# Shaping an antibody against a DUF503 protein

A tyrosine on a loop stands out among the glutamates and hydrophobic residues along one face of the target, a DUF503 domain-containing protein from unclassified Candidatus Aminicenantes.

Target sequence: MVIGLLALEIFLPYSQSLKDKRKVLNTLRDRVHSRFNAAFAELDYQDKWQRSRIGIVTLNSQKGVVDQVLQKICRDVEENLEGEIILSEFHYF

Starting antibody Fv: VH: EVQLVESGGGLVQPGGSLKLSCAASGFTFSFYIMNWVRQAPGKGLEWVARIYADGKDSDTYYADSVKDRFTISRDDSKNTAYLQMNNLKTEDTAVYYCARLDYKGKPSFYYWGQGTLVTVSS VL: QTVVTQEPSLTVSPGGTVTLTCGSSTGAVTTGNNANWVQQKPGQAPRGLIGSRNSRVSGTPARFSGSLLGGKAALTLSGVQPEDEAEYYCLLRVGYNSVFGGGTKLTVL

Predicted starting complex, target first:
Amino acid sequence: MVIGLLALEIFLPYSQSLKDKRKVLNTLRDRVHSRFNAAFAELDYQDKWQRSRIGIVTLNSQKGVVDQVLQKICRDVEENLEGEIILSEFHYF
Amino acid sequence: EVQLVESGGGLVQPGGSLKLSCAASGFTFSFYIMNWVRQAPGKGLEWVARIYADGKDSDTYYADSVKDRFTISRDDSKNTAYLQMNNLKTEDTAVYYCARLDYKGKPSFYYWGQGTLVTVSS
Amino acid sequence: QTVVTQEPSLTVSPGGTVTLTCGSSTGAVTTGNNANWVQQKPGQAPRGLIGSRNSRVSGTPARFSGSLLGGKAALTLSGVQPEDEAEYYCLLRVGYNSVFGGGTKLTVL
């Protein structure tokens, strides 16, 4: 059993309130949930309008499968986010 | 039209101070991360500092070579980023550029100013 | 301290294909390094070409493409033109900082 965590720090240039950010994060969460078997949560910067740290977690019997899923999620976020991925980290347990 | 114009460069002795300005126009300045990048004569590019655009107390990050001597700041009401340079050394001699990333759509973008020269010599 | 390494110089004939590489001293270059490519011609300010590993900046000709190749970021020019003669810098995100490579001087002969 392998548990994988993708931690992304993101910048949202067009967010002008916490409400704006919440809408962007909800859209991103819904997209991840609809396309992948993964959990999603905001981990830090809850008080910032234009910044967030999000965590995305999945599991499988094989590390290679977990890595492929997290890499696909990271690429999907990169391609569809109106903003920047500041930092991406991959952790396996 | 996005424009970035650096100013405040000049000749200064070692141990001295200068403050550079980057005046921005053609975009909503408060939405964008700003960077300073320098280029020593005949050398390559070196990233110096970054300031985030998060509305209030913006996070800042620095290259190790300038940490604790340089301070990046911004005034969104004036559409201007700043680089305060203290305790200058001869190795700080360079053209200093400000740069903005573009996040709209794909692809990602960089916009650069024309640069301002800082010369540190006795 | 992370060192980002590029070929110091490369030569290509007009119409040819060349690939510039960008490696990191701390390991393989990944999507998390957010590789960027910047062009600089003599006497000019730098300009962005490629962001986010493979995304062309507006106005970047289609002959420029970015990728990851063999644990390095790569910039491939297909159908090189004389005006592509320039210095090319790779920029990698490392933690919260960014690190430029030493640059590649591309000569078109």
């Amino acid at each position: 059993m392998v548990i994988g965590l993708l931690a992304l720090e993101i910048f949202l240039p067009y967010s002008q309130s916490l409400k704006d950010k919440r809408k962007v994060l909800n859209t991103l969460r819904d997209r991840v949930h609809s396309r992948f078997n993964a959990a999603f949560a905001e981990l830090d910067y809850q008080d910032k309008w234009q910044r967030s740290r999000i965590g995305i977690v999945t599991l499988n019997s094989q590390k290679g499968v977990v890595d492929q899923v997290l890499q696909k999620i990271c690429r999907d976020v990169e391609e569809n986010l109106e903003g920047e991925i500041i930092l991406s980290e991959f952790h396996y347990f | 039209e996005v424009q970035l114009v650096e100013s405040g460069g000049g000749l200064v002795q070692p141990g001295g101070s200068l403050k550079l300005s980057c005046a921005a126009s053609g975009f909503t300045f408060s939405f964008y991360i700003m960077n300073w990048v320098r280029q020593a004569p005949g050398k390559g590019l070196e990233w110096v500092a970054r300031i985030y655009a998060d509305g209030k107390d913006s996070d800042t990050y620095y290259a190790d070579s300038v940490k604790d001597r340089f301070t990046i700041s911004r005034d969104d009401s004036k559409n201007t980023a700043y680089l305060q340079m203290n305790n200058l050394k001869t190795e700080d001699t360079a053209v200093y550029y400000c740069a903005r990333l573009d996040y709209k759509g794909k692809p990602s973008f960089y916009y650069w100013g024309q640069g301002t020269l800082v010369t540190v010599s006795s | 301290q992370t060192v980002v390494t590029q070929e110091p110089s490369l030569t290509v004939s007009p119409g040819g294909t060349v690939t510039l590489t960008c490696g990191s001293s701390t390991g393989a270059v990944t999507t998390g390094n957010n590789a960027n490519w910047v062009q600089q011609k003599p006497g000019q300010a730098p300009r962005g070409l490629i962001g986010s590993r493979n995304s062309r900046v507006s106005g970047t000709p289609a002959r420029f493409s970015g990728s990851l190749l063999g644990g390095k970021a790569a910039l491939t020019l297909s159908g090189v033109q004389p005006e592509d003669e320039a210095e090319y810098y790779c920029l990698l995100r490392v933690g919260y900082n960014s690190v430029f490579g030493g640059g590649t001087k591309l000569t078109v002969l």

None of these antibodies was made or assayed, so structures and outcomes alike are computed. HC and LC mark the antibody's heavy and light chains, each numbered sequentially; residues without a chain label belong to the target.

## Around the binding loops

What follows from swapping HC Tyr52 to Ser and LC Gly95 to Pro? The starting antibody has no reliable pose, so the original contacts are unknown.

Prediction: Binding is modelled as weaker than at the start. The swaps remove a ring and stiffen a loop, but there is still no dependable pose to explain the loss.

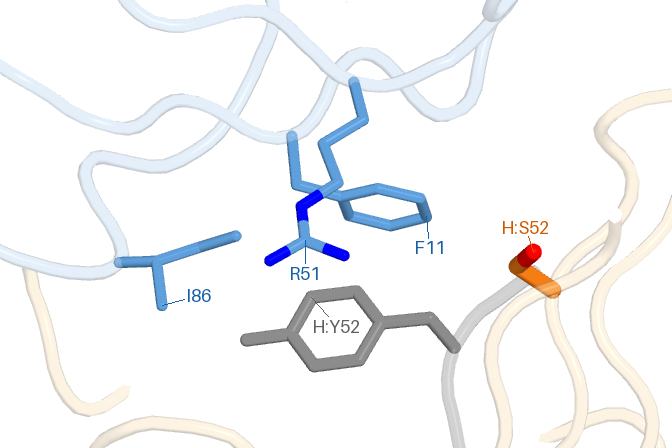
HC Tyr52 to Ser near Phe11, Arg51 and Ile86, with the old side chain gray, the new one orange and target residues blue. Only one of the repeated predictions is pictured each time, with dashes for its possible hydrogen bonds; the text goes by what most predictions agree on, which may be fewer bonds.

What about HC Asp57 to Tyr with LC Tyr96 to Phe, removing a charge and a hydroxyl whose partners are unknown?

Prediction: The pair is predicted to destabilize the complex. Its placement stays uncertain, as does the cause.

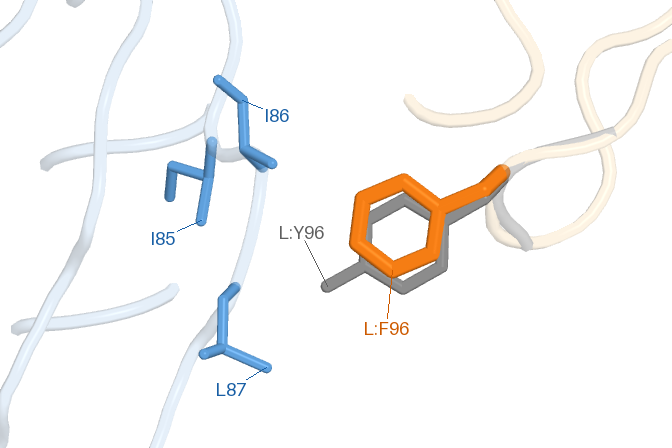
LC Tyr96 to Phe near Ile85, Ile86 and Leu87, with the old binder laid onto the new pose.

Does it matter if HC Ile33 goes to Leu and HC Tyr103 to Asn? Neither has an established contact.

Prediction: Computed binding is about the same, so the start remains the current lead. HC Leu33 meets Phe11 and HC Asn103 makes a backbone hydrogen bond to Tyr14, without evident benefit.

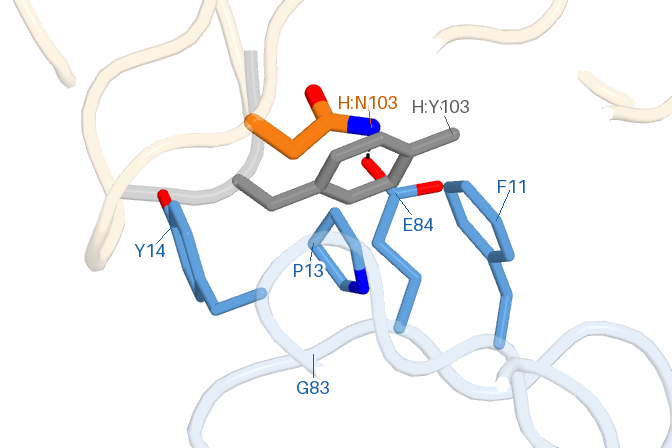
HC Tyr103 to Asn near Pro13, Tyr14 and Gly83.

## CDR-H1, CDR-L1 and their neighbors

How does the antibody respond to HC Phe31 to His and LC Thr31 to Tyr, again without known starting contacts?

Prediction: Modelled binding is far stronger, and this mutant becomes the current lead. HC His31 makes a backbone hydrogen bond to Gln50, while LC Tyr31 lies against Cys74 and Arg75. The broad ring may help seat the antibody on the helix, though either swap could contribute.

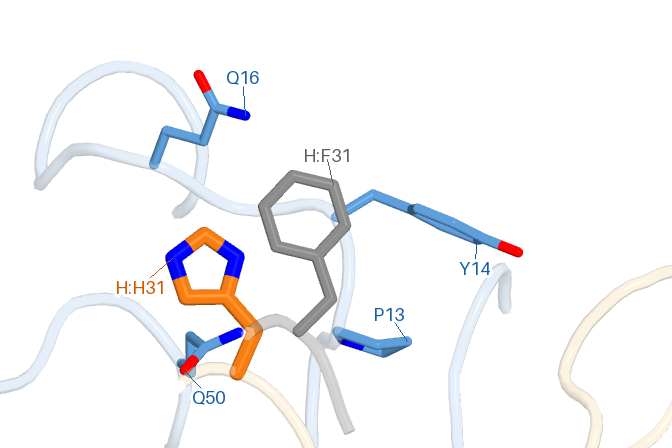
HC Phe31 to His near Pro13, Tyr14 and Gln50.

LC Thr30 grazes Gln71, and LC Tyr31 covers Cys74 and Arg75. What if they become Ile and Ser, respectively?

Prediction: The swaps are predicted to destabilize the complex greatly, leaving no reliable pose. Lost ring packing may matter here, but the added isoleucine could also be responsible.

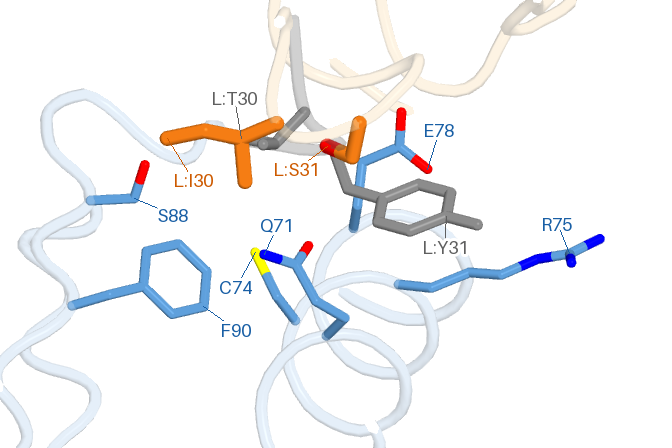
LC Thr30 to Ile and LC Tyr31 to Ser, laid onto the earlier pose near Gln71, Cys74 and Arg75.

LC Gly32 brushes Cys74, Ile85 and Ser88; LC Tyr96 hydrogen-bonds to Glu9 and rests on Leu87. What comes of LC Gly32 to Tyr with LC Tyr96 to Leu?

Prediction: Expected binding is much weaker, and the pose becomes uncertain. A ring may not fit where glycine sat, and leucine cannot supply the hydroxyl for Glu9.

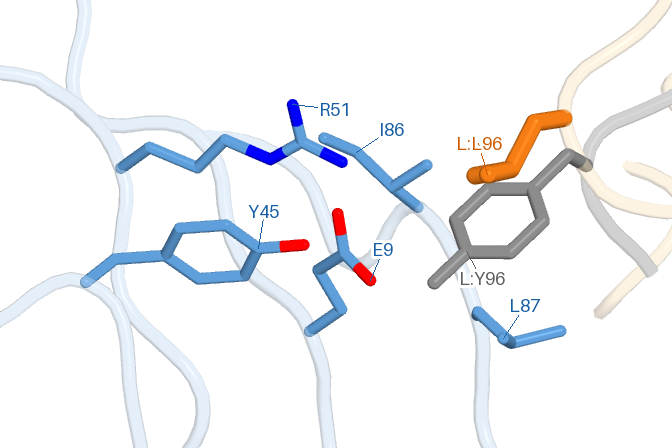
LC Tyr96 to Leu near Glu9, Ile86 and Leu87.

HC His31 bonds to Gln50, while LC Tyr31 leans on the helix. How do HC His31 to Asn and LC Tyr31 to Thr fare?

Prediction: Far weaker binding is predicted, with no settled pose. This fits a role for the light-chain ring in this lead, without isolating it.

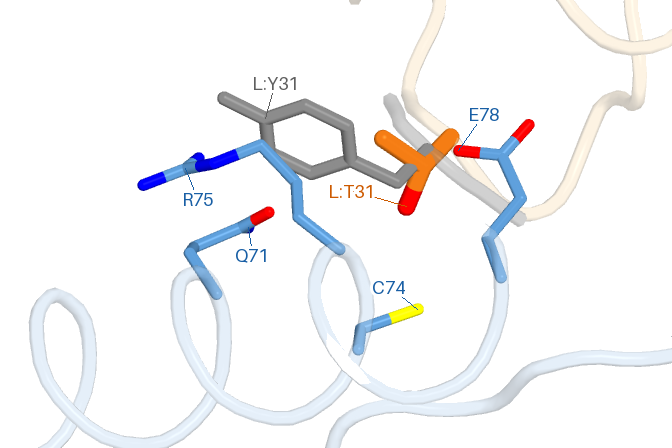
LC Tyr31 to Thr near Cys74 and Arg75.

## Along the Glu84 to Ser88 strand

HC Tyr52 contacts Ile86, and HC Leu101 contacts Glu84. What happens with HC Tyr52 to Met and HC Leu101 to Arg?

Prediction: Together they are predicted to stabilize the complex, and both are carried forward. HC Met52 reaches Arg51 as well as Ile86, HC Arg101 forms a salt bridge with Glu84, and HC Asp54 gains a backbone hydrogen bond to Lys48. Giving the acid a positive partner plausibly helps.

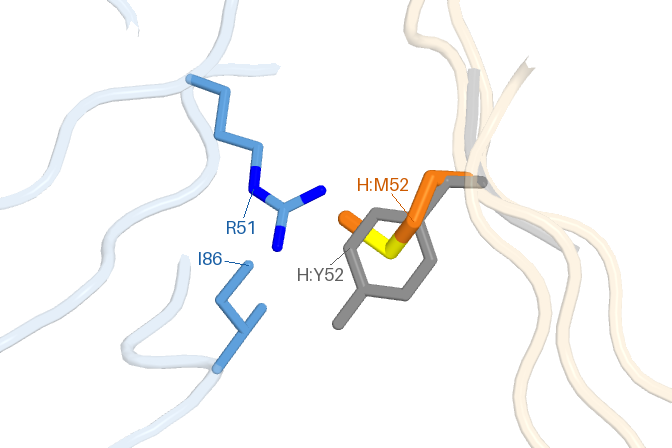
HC Tyr52 to Met beside Arg51 and Ile86.

LC Asn34 skims Glu84 and Ile85, and LC Tyr96 engages Glu9 and Leu87. What is the effect of LC Asn34 to Trp with LC Tyr96 to Gln?

Prediction: Computed binding is much weaker. LC Trp34 presses against Glu78, Ile85 and Ser88, while LC Gln96 keeps only Leu87. Losing the Glu9 bond, or crowding by tryptophan, may outweigh the added packing.

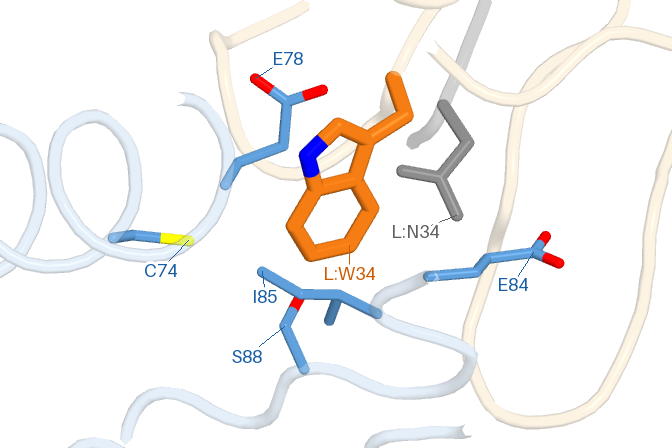
LC Asn34 to Trp near Glu78, Ile85 and Ser88.

HC Met52 touches Arg51 and Ile86, and HC Arg101 pairs with Glu84. What if both become Leu?

Prediction: Modelled binding is essentially unchanged, and the current lead stays. Both leucines make only faint contact, but HC Lys106 gains a salt bridge with Glu79, perhaps offsetting the one lost.

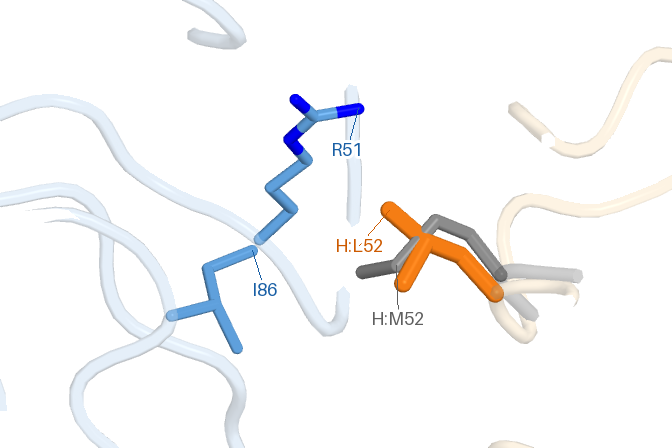
HC Met52 to Leu beside Arg51 and Ile86.

HC Pro107 rests on Glu84, and LC Gly32 sits lightly against Cys74, Ile85 and Ser88. How do HC Pro107 to Gln and LC Gly32 to Glu compare?

Prediction: These swaps are predicted to destabilize the complex sharply. LC Glu32 hydrogen-bonds to Ser88, but HC Gln107 has no lasting contact, and HC Arg101 and HC Tyr103 lose packing. Despite some gains elsewhere, CDR-H3 seems to sit less well, possibly because proline supported its shape.

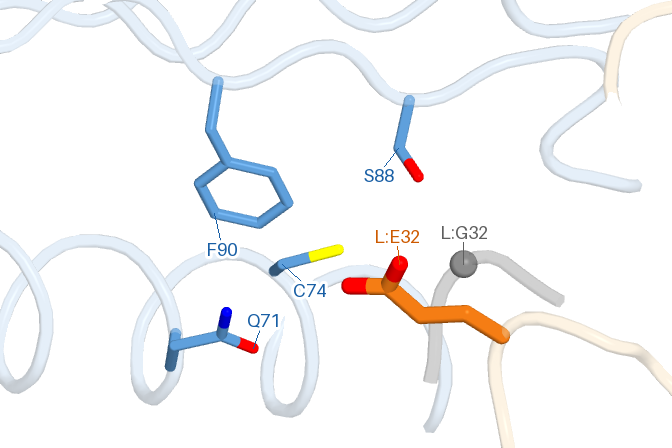
LC Gly32 to Glu near Cys74, Ser88 and Phe90.

HC Met52 lies against Arg51 and Ile86, whereas LC Ala35 has no consistent target contact. What results from HC Met52 to Leu with LC Ala35 to Pro?

Prediction: Stronger binding is predicted, making this the current lead. The pose shifts: HC Leu52 contacts Phe11 and Ile86, HC His31 trades Gln50 for Tyr14, and HC Arg101 adds a salt bridge with Glu78, while HC Asp54 releases Lys48 and Arg51. Leucine suits its hydrophobic neighbors. LC Pro35 has no steady partner, so any contribution is probably through loop shape.

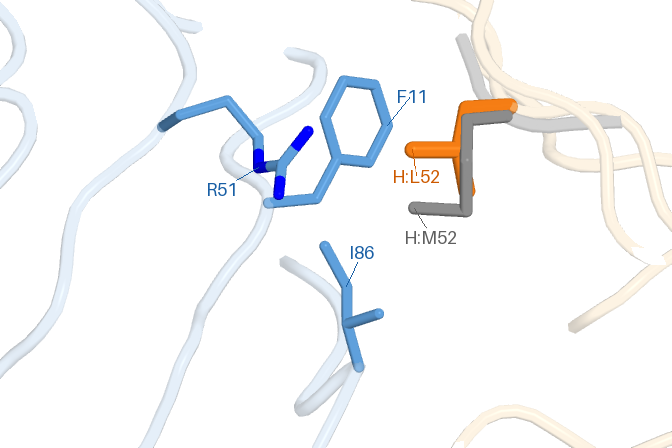
HC Met52 to Leu near Phe11, Arg51 and Ile86, with the old binder laid onto the new pose.

## The helix and its following loop

HC Leu52 touches Phe11 and Ile86; HC Lys104 lies along Asn80 and Glu82, its backbone bonded to that of Leu81. What about HC Leu52 to Tyr and HC Lys104 to Thr?

Prediction: Expected binding is far weaker. HC Tyr52 adds a hydrogen bond to Glu84 and HC Thr104 bonds to the Leu81 backbone, but HC Gly105 and LC Asn34 lose their bonds to Glu78. A looser hold on the helix may be the cost.

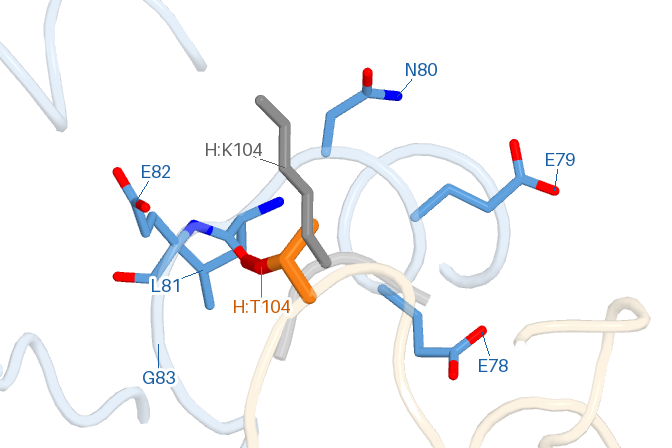
HC Lys104 to Thr near Asn80, Leu81 and Glu82.

HC His31 now rests on Tyr14, and LC Tyr31 packs and hydrogen-bonds with Gln71 and Arg75. What do HC His31 to Asn and LC Tyr31 to Ser do here?

Prediction: Computed binding holds about level, and the current lead is kept. HC Asn31 still meets Tyr14, while LC Ser31 touches both helix residues and bonds to the Gln71 backbone. In this pose the ring appears dispensable.

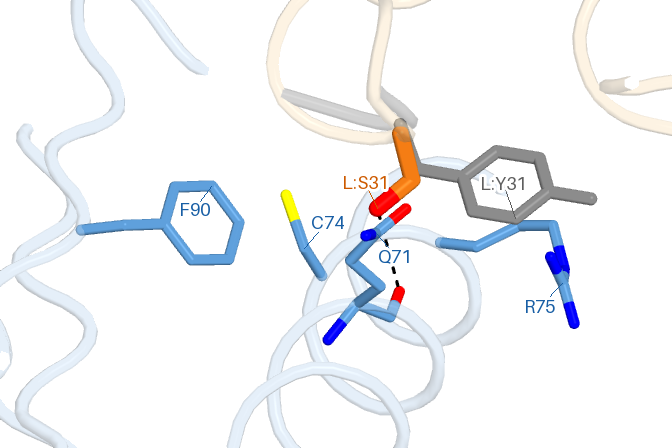
LC Tyr31 to Ser near Gln71 and Arg75.

LC Tyr31 holds Gln71 and Arg75, while LC Arg93 pairs with Glu78 and bonds to the Ile85 backbone. What follows from LC Tyr31 to Gln with LC Arg93 to Phe?

Prediction: The pair is predicted to destabilize the complex severely, and no trustworthy pose remains. Phenylalanine can make neither of arginine's polar contacts, a likely cause, although the glutamine may share the blame.

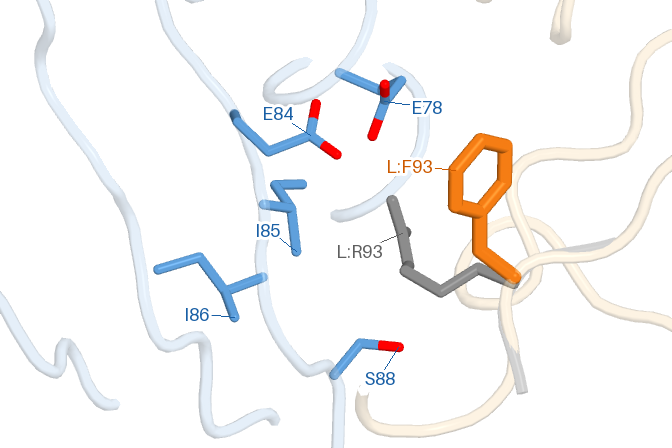
LC Arg93 to Phe, laid onto the earlier pose near Glu78 and Ile85.

## The whole interface

The best design carries HC Phe31 to His, HC Tyr52 to Leu, HC Leu101 to Arg, LC Thr31 to Tyr and LC Ala35 to Pro. Its pose is confidently modelled, and its predicted binding is far stronger than the start's.

Final sequence: VH: EVQLVESGGGLVQPGGSLKLSCAASGFTFSHYIMNWVRQAPGKGLEWVARILADGKDSDTYYADSVKDRFTISRDDSKNTAYLQMNNLKTEDTAVYYCARRDYKGKPSFYYWGQGTLVTVSS VL: QTVVTQEPSLTVSPGGTVTLTCGSSTGAVTYGNNPNWVQQKPGQAPRGLIGSRNSRVSGTPARFSGSLLGGKAALTLSGVQPEDEAEYYCLLRVGYNSVFGGGTKLTVL

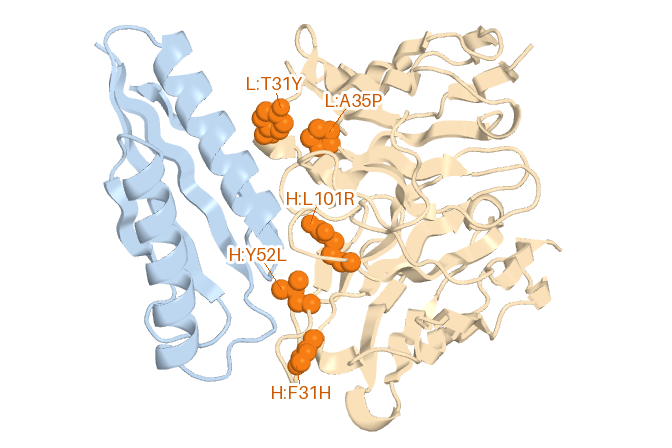
The final complex, with the target pale blue, the binder pale orange and side chains that differ from the start as orange spheres.

Because the swaps came in pairs, lessons about single positions are inferences. The predictions favor positive side chains facing the target's acids: LC Arg93 at Glu78, LC Arg53 at Glu79, and HC Arg101 at Glu78 and Glu84, though the last was replaceable in an earlier pose. They also favor a hydrophobic HC Leu52 against Phe11 and Ile86, and LC Tyr96 offering its hydroxyl to Glu9 and its ring to Leu87. HC Tyr103 covers Pro13 and Tyr14, while the CDR-H3 backbone bonds to Glu78 and Leu81.

In the final pose, HC position 31 accepts His or Asn, and LC position 31 Tyr or Ser. The predictions argue against bulk at LC Gly32 or LC Asn34, replacing HC Pro107, and gaining a new contact at the expense of the bonds to Glu9 or Glu78.